# Designing a minibinder for a Brevundimonas cytidylyltransferase domain

The target is a cytidylyltransferase domain-containing protein from unclassified Brevundimonas.

Target sequence: MTLNSAPTVVAVVAAKAVSTRVPRKNLREFHDGRSLLEIKIEQLLSAAHISEVYVSSDSPEARQIAEAAGARFIHRDPHLTRFETPWGDVIDGILHDVPAPPETFIAWCPITSPLFTRYDEAIDMLGKGDIDSVISVTRDQRFFLSSEFQPINYQWGVWHPYSQNLKPLHIHNTAISLARKADILRNRYLIGEKPGFLITDTIEGIDIDTMDEFEMAQFFYARRLGQGGPSAKT

Starting binder: MSEFDKKLEQLKKKIKRFPPETEEQKEELLKLVEKAMETGNEEYKEKAFELFKKYSKYSFPDKNGKLKIIKKN

The two are predicted to dock like this:
Amino acid sequence: MTLNSAPTVVAVVAAKAVSTRVPRKNLREFHDGRSLLEIKIEQLLSAAHISEVYVSSDSPEARQIAEAAGARFIHRDPHLTRFETPWGDVIDGILHDVPAPPETFIAWCPITSPLFTRYDEAIDMLGKGDIDSVISVTRDQRFFLSSEFQPINYQWGVWHPYSQNLKPLHIHNTAISLARKADILRNRYLIGEKPGFLITDTIEGIDIDTMDEFEMAQFFYARRLGQGGPSAKT
Amino acid sequence: MSEFDKKLEQLKKKIKRFPPETEEQKEELLKLVEKAMETGNEEYKEKAFELFKKYSKYSFPDKNGKLKIIKKN
């Protein structure tokens, strides 16, 4: 598929109110009085090619935050927040409530990647290649062993390679999944038949799951803001 | 309203909410949007979008946007 102009894209953010490893991860203060949810909505709305942001949640607090930030709110059926619900059923339930036509591209974006903002770049990739979807991946050029402790990307022995010569592996960091609504619903999955890959570094690809990762992301987010402002360079 | 006009109106709202660092940059963007709306010319629209992306505070770009396609089977 080749796109001569940027397609219509809407973002979908799935947010649940409860988390166990980082209490209220999406809604607690992350930076300067702002939650991860609020920051993500602003990041998405600031992208040139994202026309709407839909927040799907079972939380009235998430509704307040989302609507105040300019996103549209979709109440999520509580059964779709349960761990035993298959991922395809979660996707299907949420996307059926998104009022975009079937040809619209969906940018499925978790809240927990606050250092990833390359949404327009992902969308531009659709126009440049014969691809039907985009996912983000973290490039990791280290020595990998399998679950059986066998080398994956190098050989043991006298020819042990220098790390800069290793073939990298890629972590599916999930910071963005971009595909046509109709294709996602048909496949019940976010990745299409011809995916493109947006490669991130480790910092961009952080996906917050632990308190250490939450604090690490806070540090890099604050540092990034200092580097991004002209007045911060005095 | 046409899809062309809808995209330009949305970009105009984004420029107001997420303005570039300087007033000169903001005026430059709004002038491009106005010219695109007046002429219906896709080139002015494309220039407005590219410049808006360039001026974004979230534009700390990564140079690693390599395209890679995986074939099924």

Every structure and outcome here comes from computation, and no binding has been measured.

## Helix 3 and the target's A48

The first design is F52->L/L67->M. The binder's F52, in helix 3, rests against target A48, while L67, in strand 2, has no lasting contact. The pair falls far short of the starting design in silico, with no reliable binding pose. Leucine may cover the small alanine less well than a ring does, though the methionine could also be responsible.

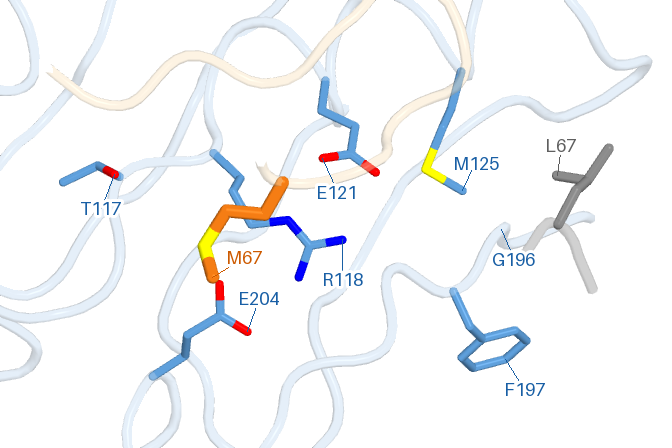
L67->M near target T117, E121 and F197, with the old side chain gray, the new one orange and target residues blue. Only one of the repeated predictions is pictured each time, with dashes for its possible hydrogen bonds; the text counts only contacts that most of the models share.

F49->G removes a helix 3 ring that lies against target A48 and H49. This design heavily underperforms in silico and cannot be placed on the target with confidence. Glycine offers no side chain to pack and tends to destabilize helices, so both effects may contribute.

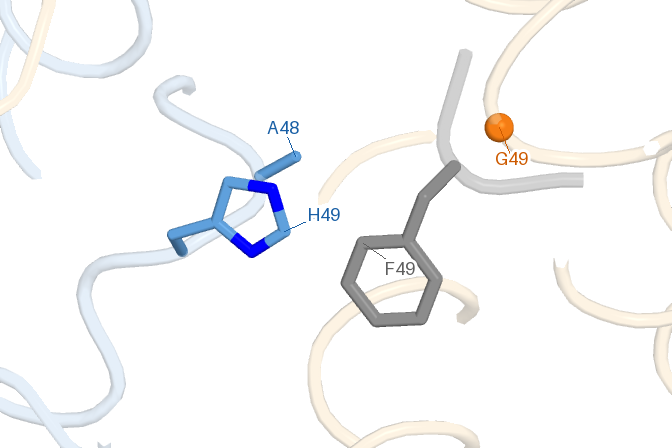
F49->G beside target A48 and H49.

## The loop after helix 1

In F18->W/E42->K, the binder's F18 starts out in a loop, touching target L45 and S46, and its E42, in helix 3, has no consistent partner. The design underperforms by a wide margin, leaving the pose uncertain. Tryptophan may be too bulky here, but its effect cannot be separated from the charge reversal.

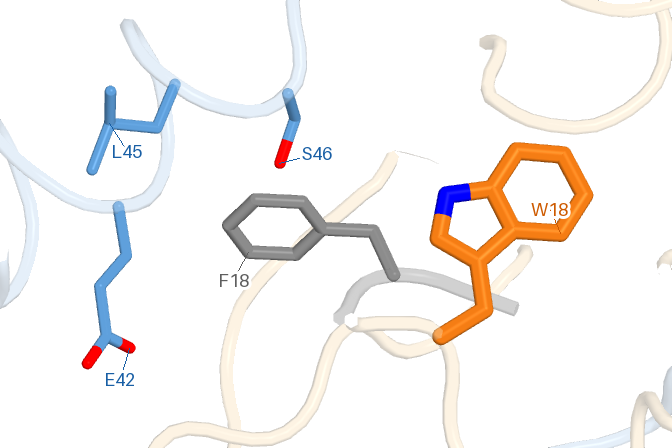
F18->W with target E42, L45 and S46.

F18->I changes that same contact with target L45 and S46 on its own. It plainly underperforms in silico, again without a dependable pose. Isoleucine is hydrophobic too, which suggests that the size and flat shape of phenylalanine matter.

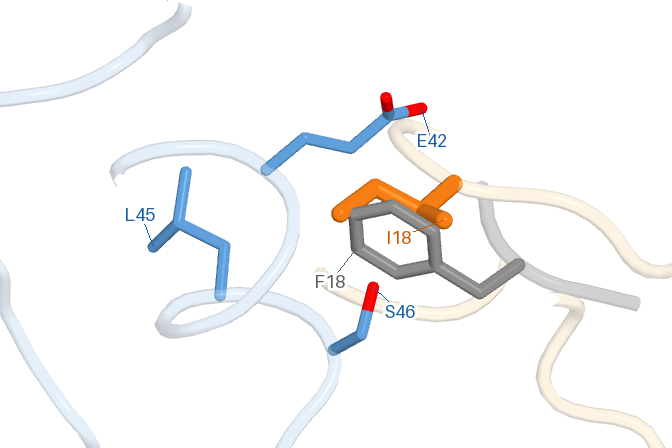
F18->I with target E42, L45 and S46.

## Helix 3, strand 1 and the tail

F52->L/D62->W alters the ring on target A48 along with a strand 1 aspartate that makes no stable contact. The result is far below the incumbent, still the starting design, and no convincing complex forms. Two large losses now share leucine at 52, which casts suspicion on it without isolating it.

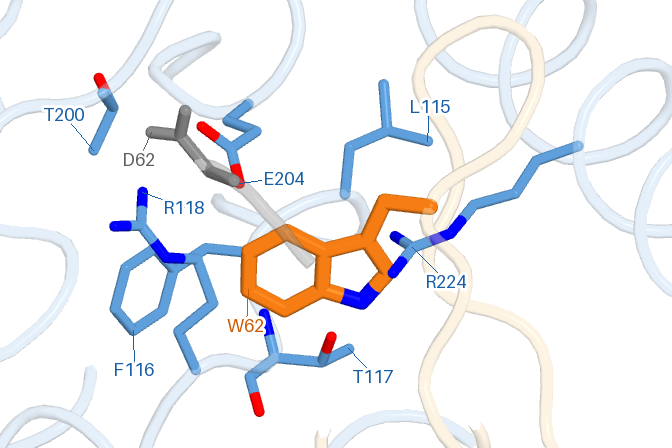
D62->W near target L115, T117, E204 and R224.

F60->V/D62->N edits strand 1 twice: F60 only grazes target R224, and D62 has no regular partner. The design outperforms in silico and becomes the incumbent. The binder settles into a shifted pose, where V60 has no persistent contact and N62 brushes target D201 and E204. Removing a negative charge near two acidic residues could help, as could making room at 60, but such light contacts explain little.

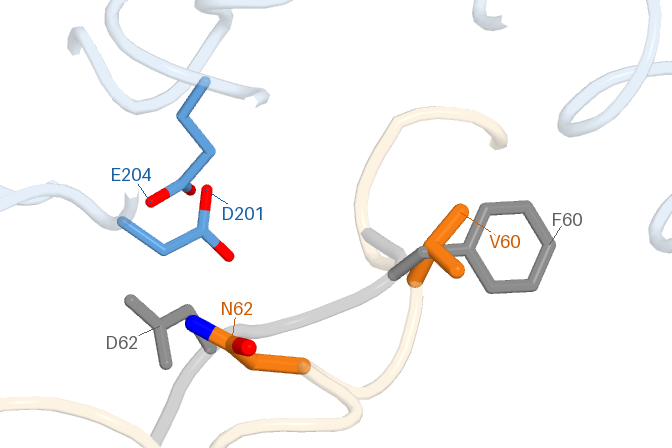
F60->V/D62->N with target D201 and E204.

On this new incumbent, F52->E/I70->L replaces the ring on target A48 and an isoleucine in the binder's tail. I70 lies against target I199 and shares a backbone hydrogen bond with target F197. The pair underperforms badly, and the prediction finds no trustworthy pose. A carboxylate is probably a poor cover for alanine's methyl group, although reshaping residue 70 may also cost something.

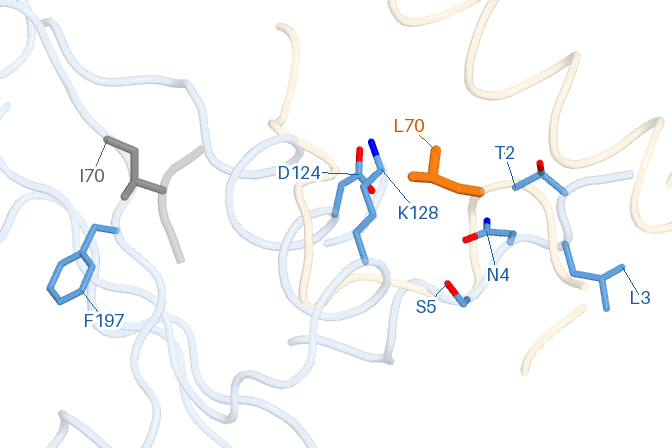
I70->L near target L3, D124 and F197.

## Around target residues 45 to 51

The next design is K14->I/Q25->F. From helix 1, the binder's K14 hydrogen-bonds to the backbone of target L45, A47 and I50 and leans on A47 and A48. Q25, in helix 2, has no sustained contact. In silico the design drops far below the incumbent, with its placement unresolved. Isoleucine's side chain cannot donate hydrogen bonds, a likely cause, though the new phenylalanine is not tested alone.

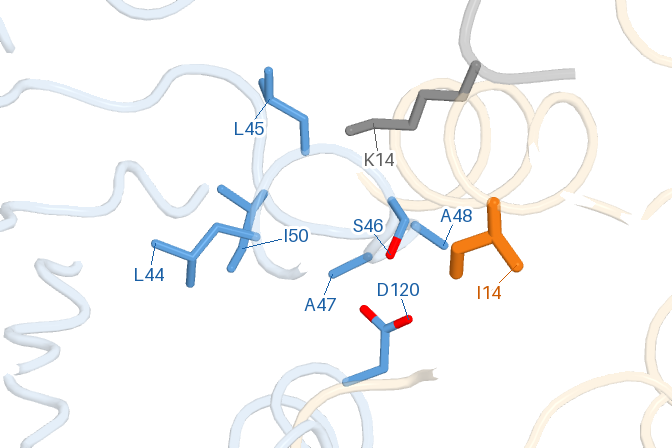
K14->I with target L45, A47, A48 and I50.

K26->A/F52->Y trims a helix 2 lysine with no steady partner and adds a hydroxyl to the ring on target A48. It performs about level with the incumbent, so neither edit is kept. In a shifted pose, Y52 still covers A48 and also hydrogen-bonds to the backbone of target S46, while A26 stays clear. Keeping the ring seems to preserve the interface, but the extra bond brings no evident gain in this pair.

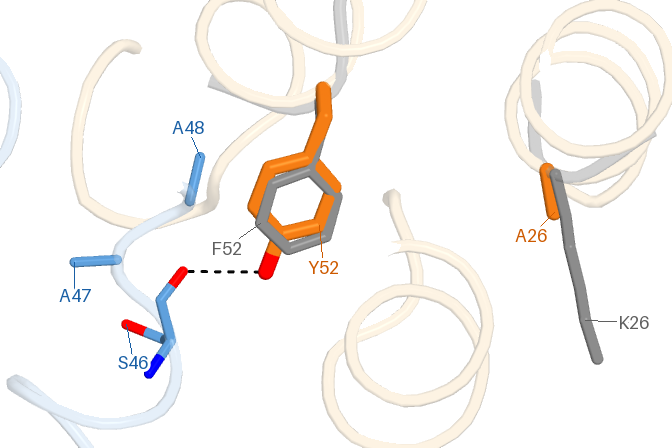
K26->A/F52->Y with target S46, A47 and A48.

With Q10->R/E42->K, the binder loses a helix 1 glutamine that touches target S51 and a glutamate that now skims target N4. The design roughly matches the incumbent and is set aside. The pose moves, R10 keeps the S51 contact, K42 has none of note, and binder L67 reaches target E121. Both positions appear tolerant, which points toward tryptophan as the trouble in F18->W/E42->K, albeit on a different incumbent.

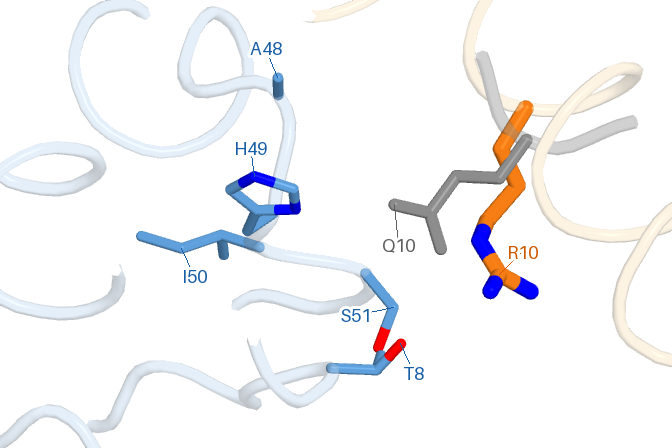
Q10->R near target H49, I50 and S51.

E42->P puts proline into helix 3, in place of that faint contact with target N4. The outcome is essentially unchanged in silico, and the incumbent stays. The pose shifts and P42 has no regular partner. Proline often disrupts helices, and the contacts do not show why it is tolerated here.

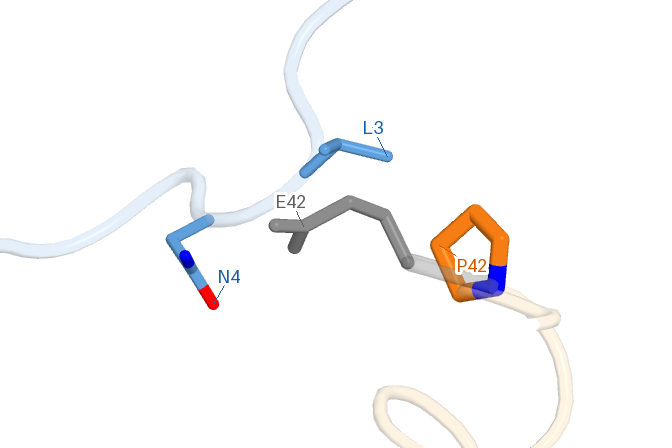
E42->P near target L3 and N4.

K14->R keeps the positive charge on the residue that bonds to the backbone of target L45, A47 and I50. It underperforms severely, yielding no credible pose. This single edit shows that charge is not enough. Lysine's compact ammonium group probably fits among the backbone carbonyls in a way that arginine's broad, flat tip cannot.

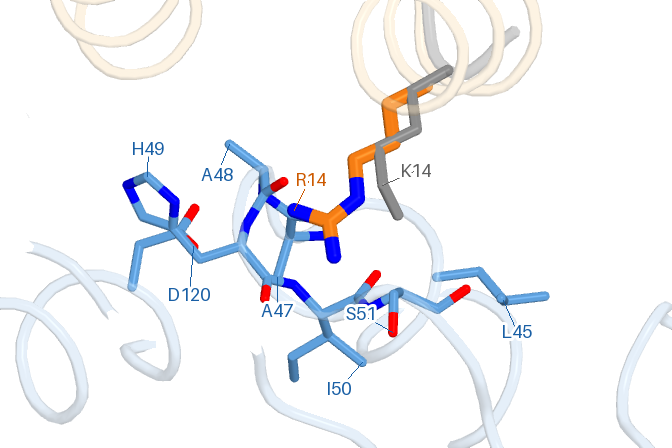
K14->R with target L45, A47, A48 and I50.

F18->Y/K72->F changes the ring on target L45 and S46 and a tail lysine lying against target F197. The incumbent is far ahead of this design, whose binding mode is left undetermined. The hydroxyl may crowd a snug site, consistent with the other losses at 18, but the tail edit could share the blame.

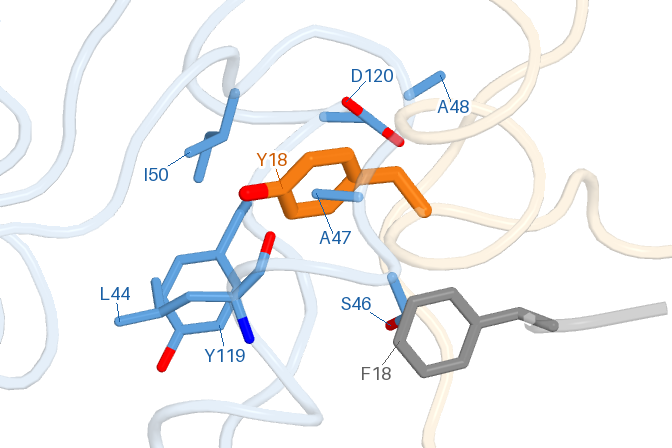
F18->Y near target S46, A47 and A48.

## From the end of helix 3 into strand 1

F52->Y/S56->N combines two helix 3 edits, at the ring on target A48 and at a serine with no lasting contact. The pair outperforms in silico and takes over as incumbent. Both new side chains hydrogen-bond to the backbone of target S46, and Y52 retains A48. As the pose shifts, binder P61 meets target Q43, K63 forms a salt bridge with target D32, and I70 reaches target R224. Binder Y58 gives up its packing on target Q43, S46 and T117. Since tyrosine brought no gain alongside K26->A, the longer reach of asparagine may be what helps, alone or together with Y52.

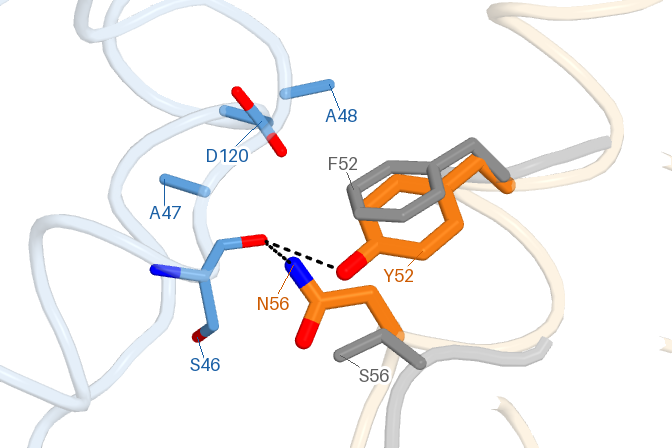
F52->Y/S56->N with target S46, A47, A48 and D120.

V60->F restores the original ring in strand 1, where the valine now touches target L225. This design outperforms the incumbent in silico and is kept. F60 nestles against target L115, T117, Y221 and L225, apparently filling a largely hydrophobic patch that valine is too small to span. The same ring hardly reached the target at the start, so its value seems to depend on the pose and the neighboring edits.

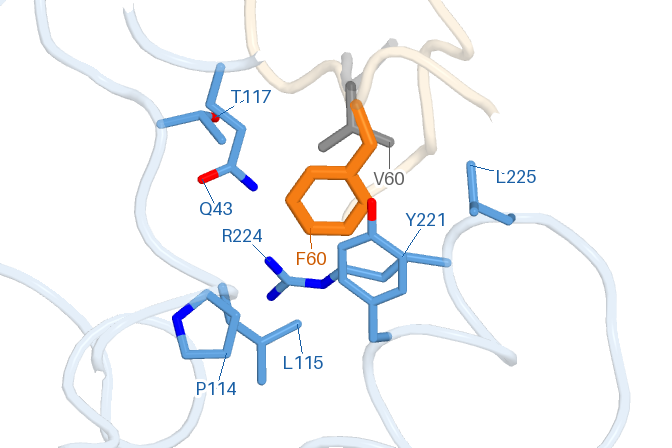
V60->F with target L115, T117, Y221 and L225.

## What the target wants

That last design is the best overall. It far outperforms the start in silico and has a confidently predicted interface, with net edits of F52->Y/S56->N/D62->N.

Final binder: MSEFDKKLEQLKKKIKRFPPETEEQKEELLKLVEKAMETGNEEYKEKAFELYKKYNKYSFPNKNGKLKIIKKN

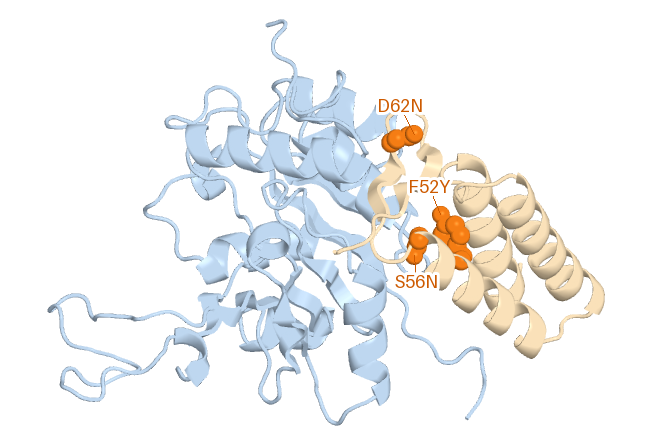
The final complex, with the target pale blue, the binder pale orange and side chains that differ from the start as orange spheres.

The predictions favor a close fit around target residues 45 to 50. The binder needs lysine at 14 to bond with the backbone there, phenylalanine at 18 against L45 and S46, and rings at 49 and 52 over A48. Asparagine at 56 adds a hydrogen bond to the S46 backbone. Tyrosine suits 52, though its own bond to S46 is not seen in the final model.

At a second patch, they favor phenylalanine at 60 against target L115, T117, Y221 and L225. Beside it, binder P61 and N62 make backbone hydrogen bonds to target R34. Binder K53, K63 and K72 form salt bridges with target D124, D32 and D201 respectively, though none is tested alone.

Binder positions 10, 26 and 42 appear forgiving. The clearest things to avoid are arginine at 14, isoleucine at 18 and glycine at 49, each of which lowers predicted performance by itself. Paired edits also argue, less firmly, against isoleucine at 14, larger rings at 18 and nonaromatic residues at 52.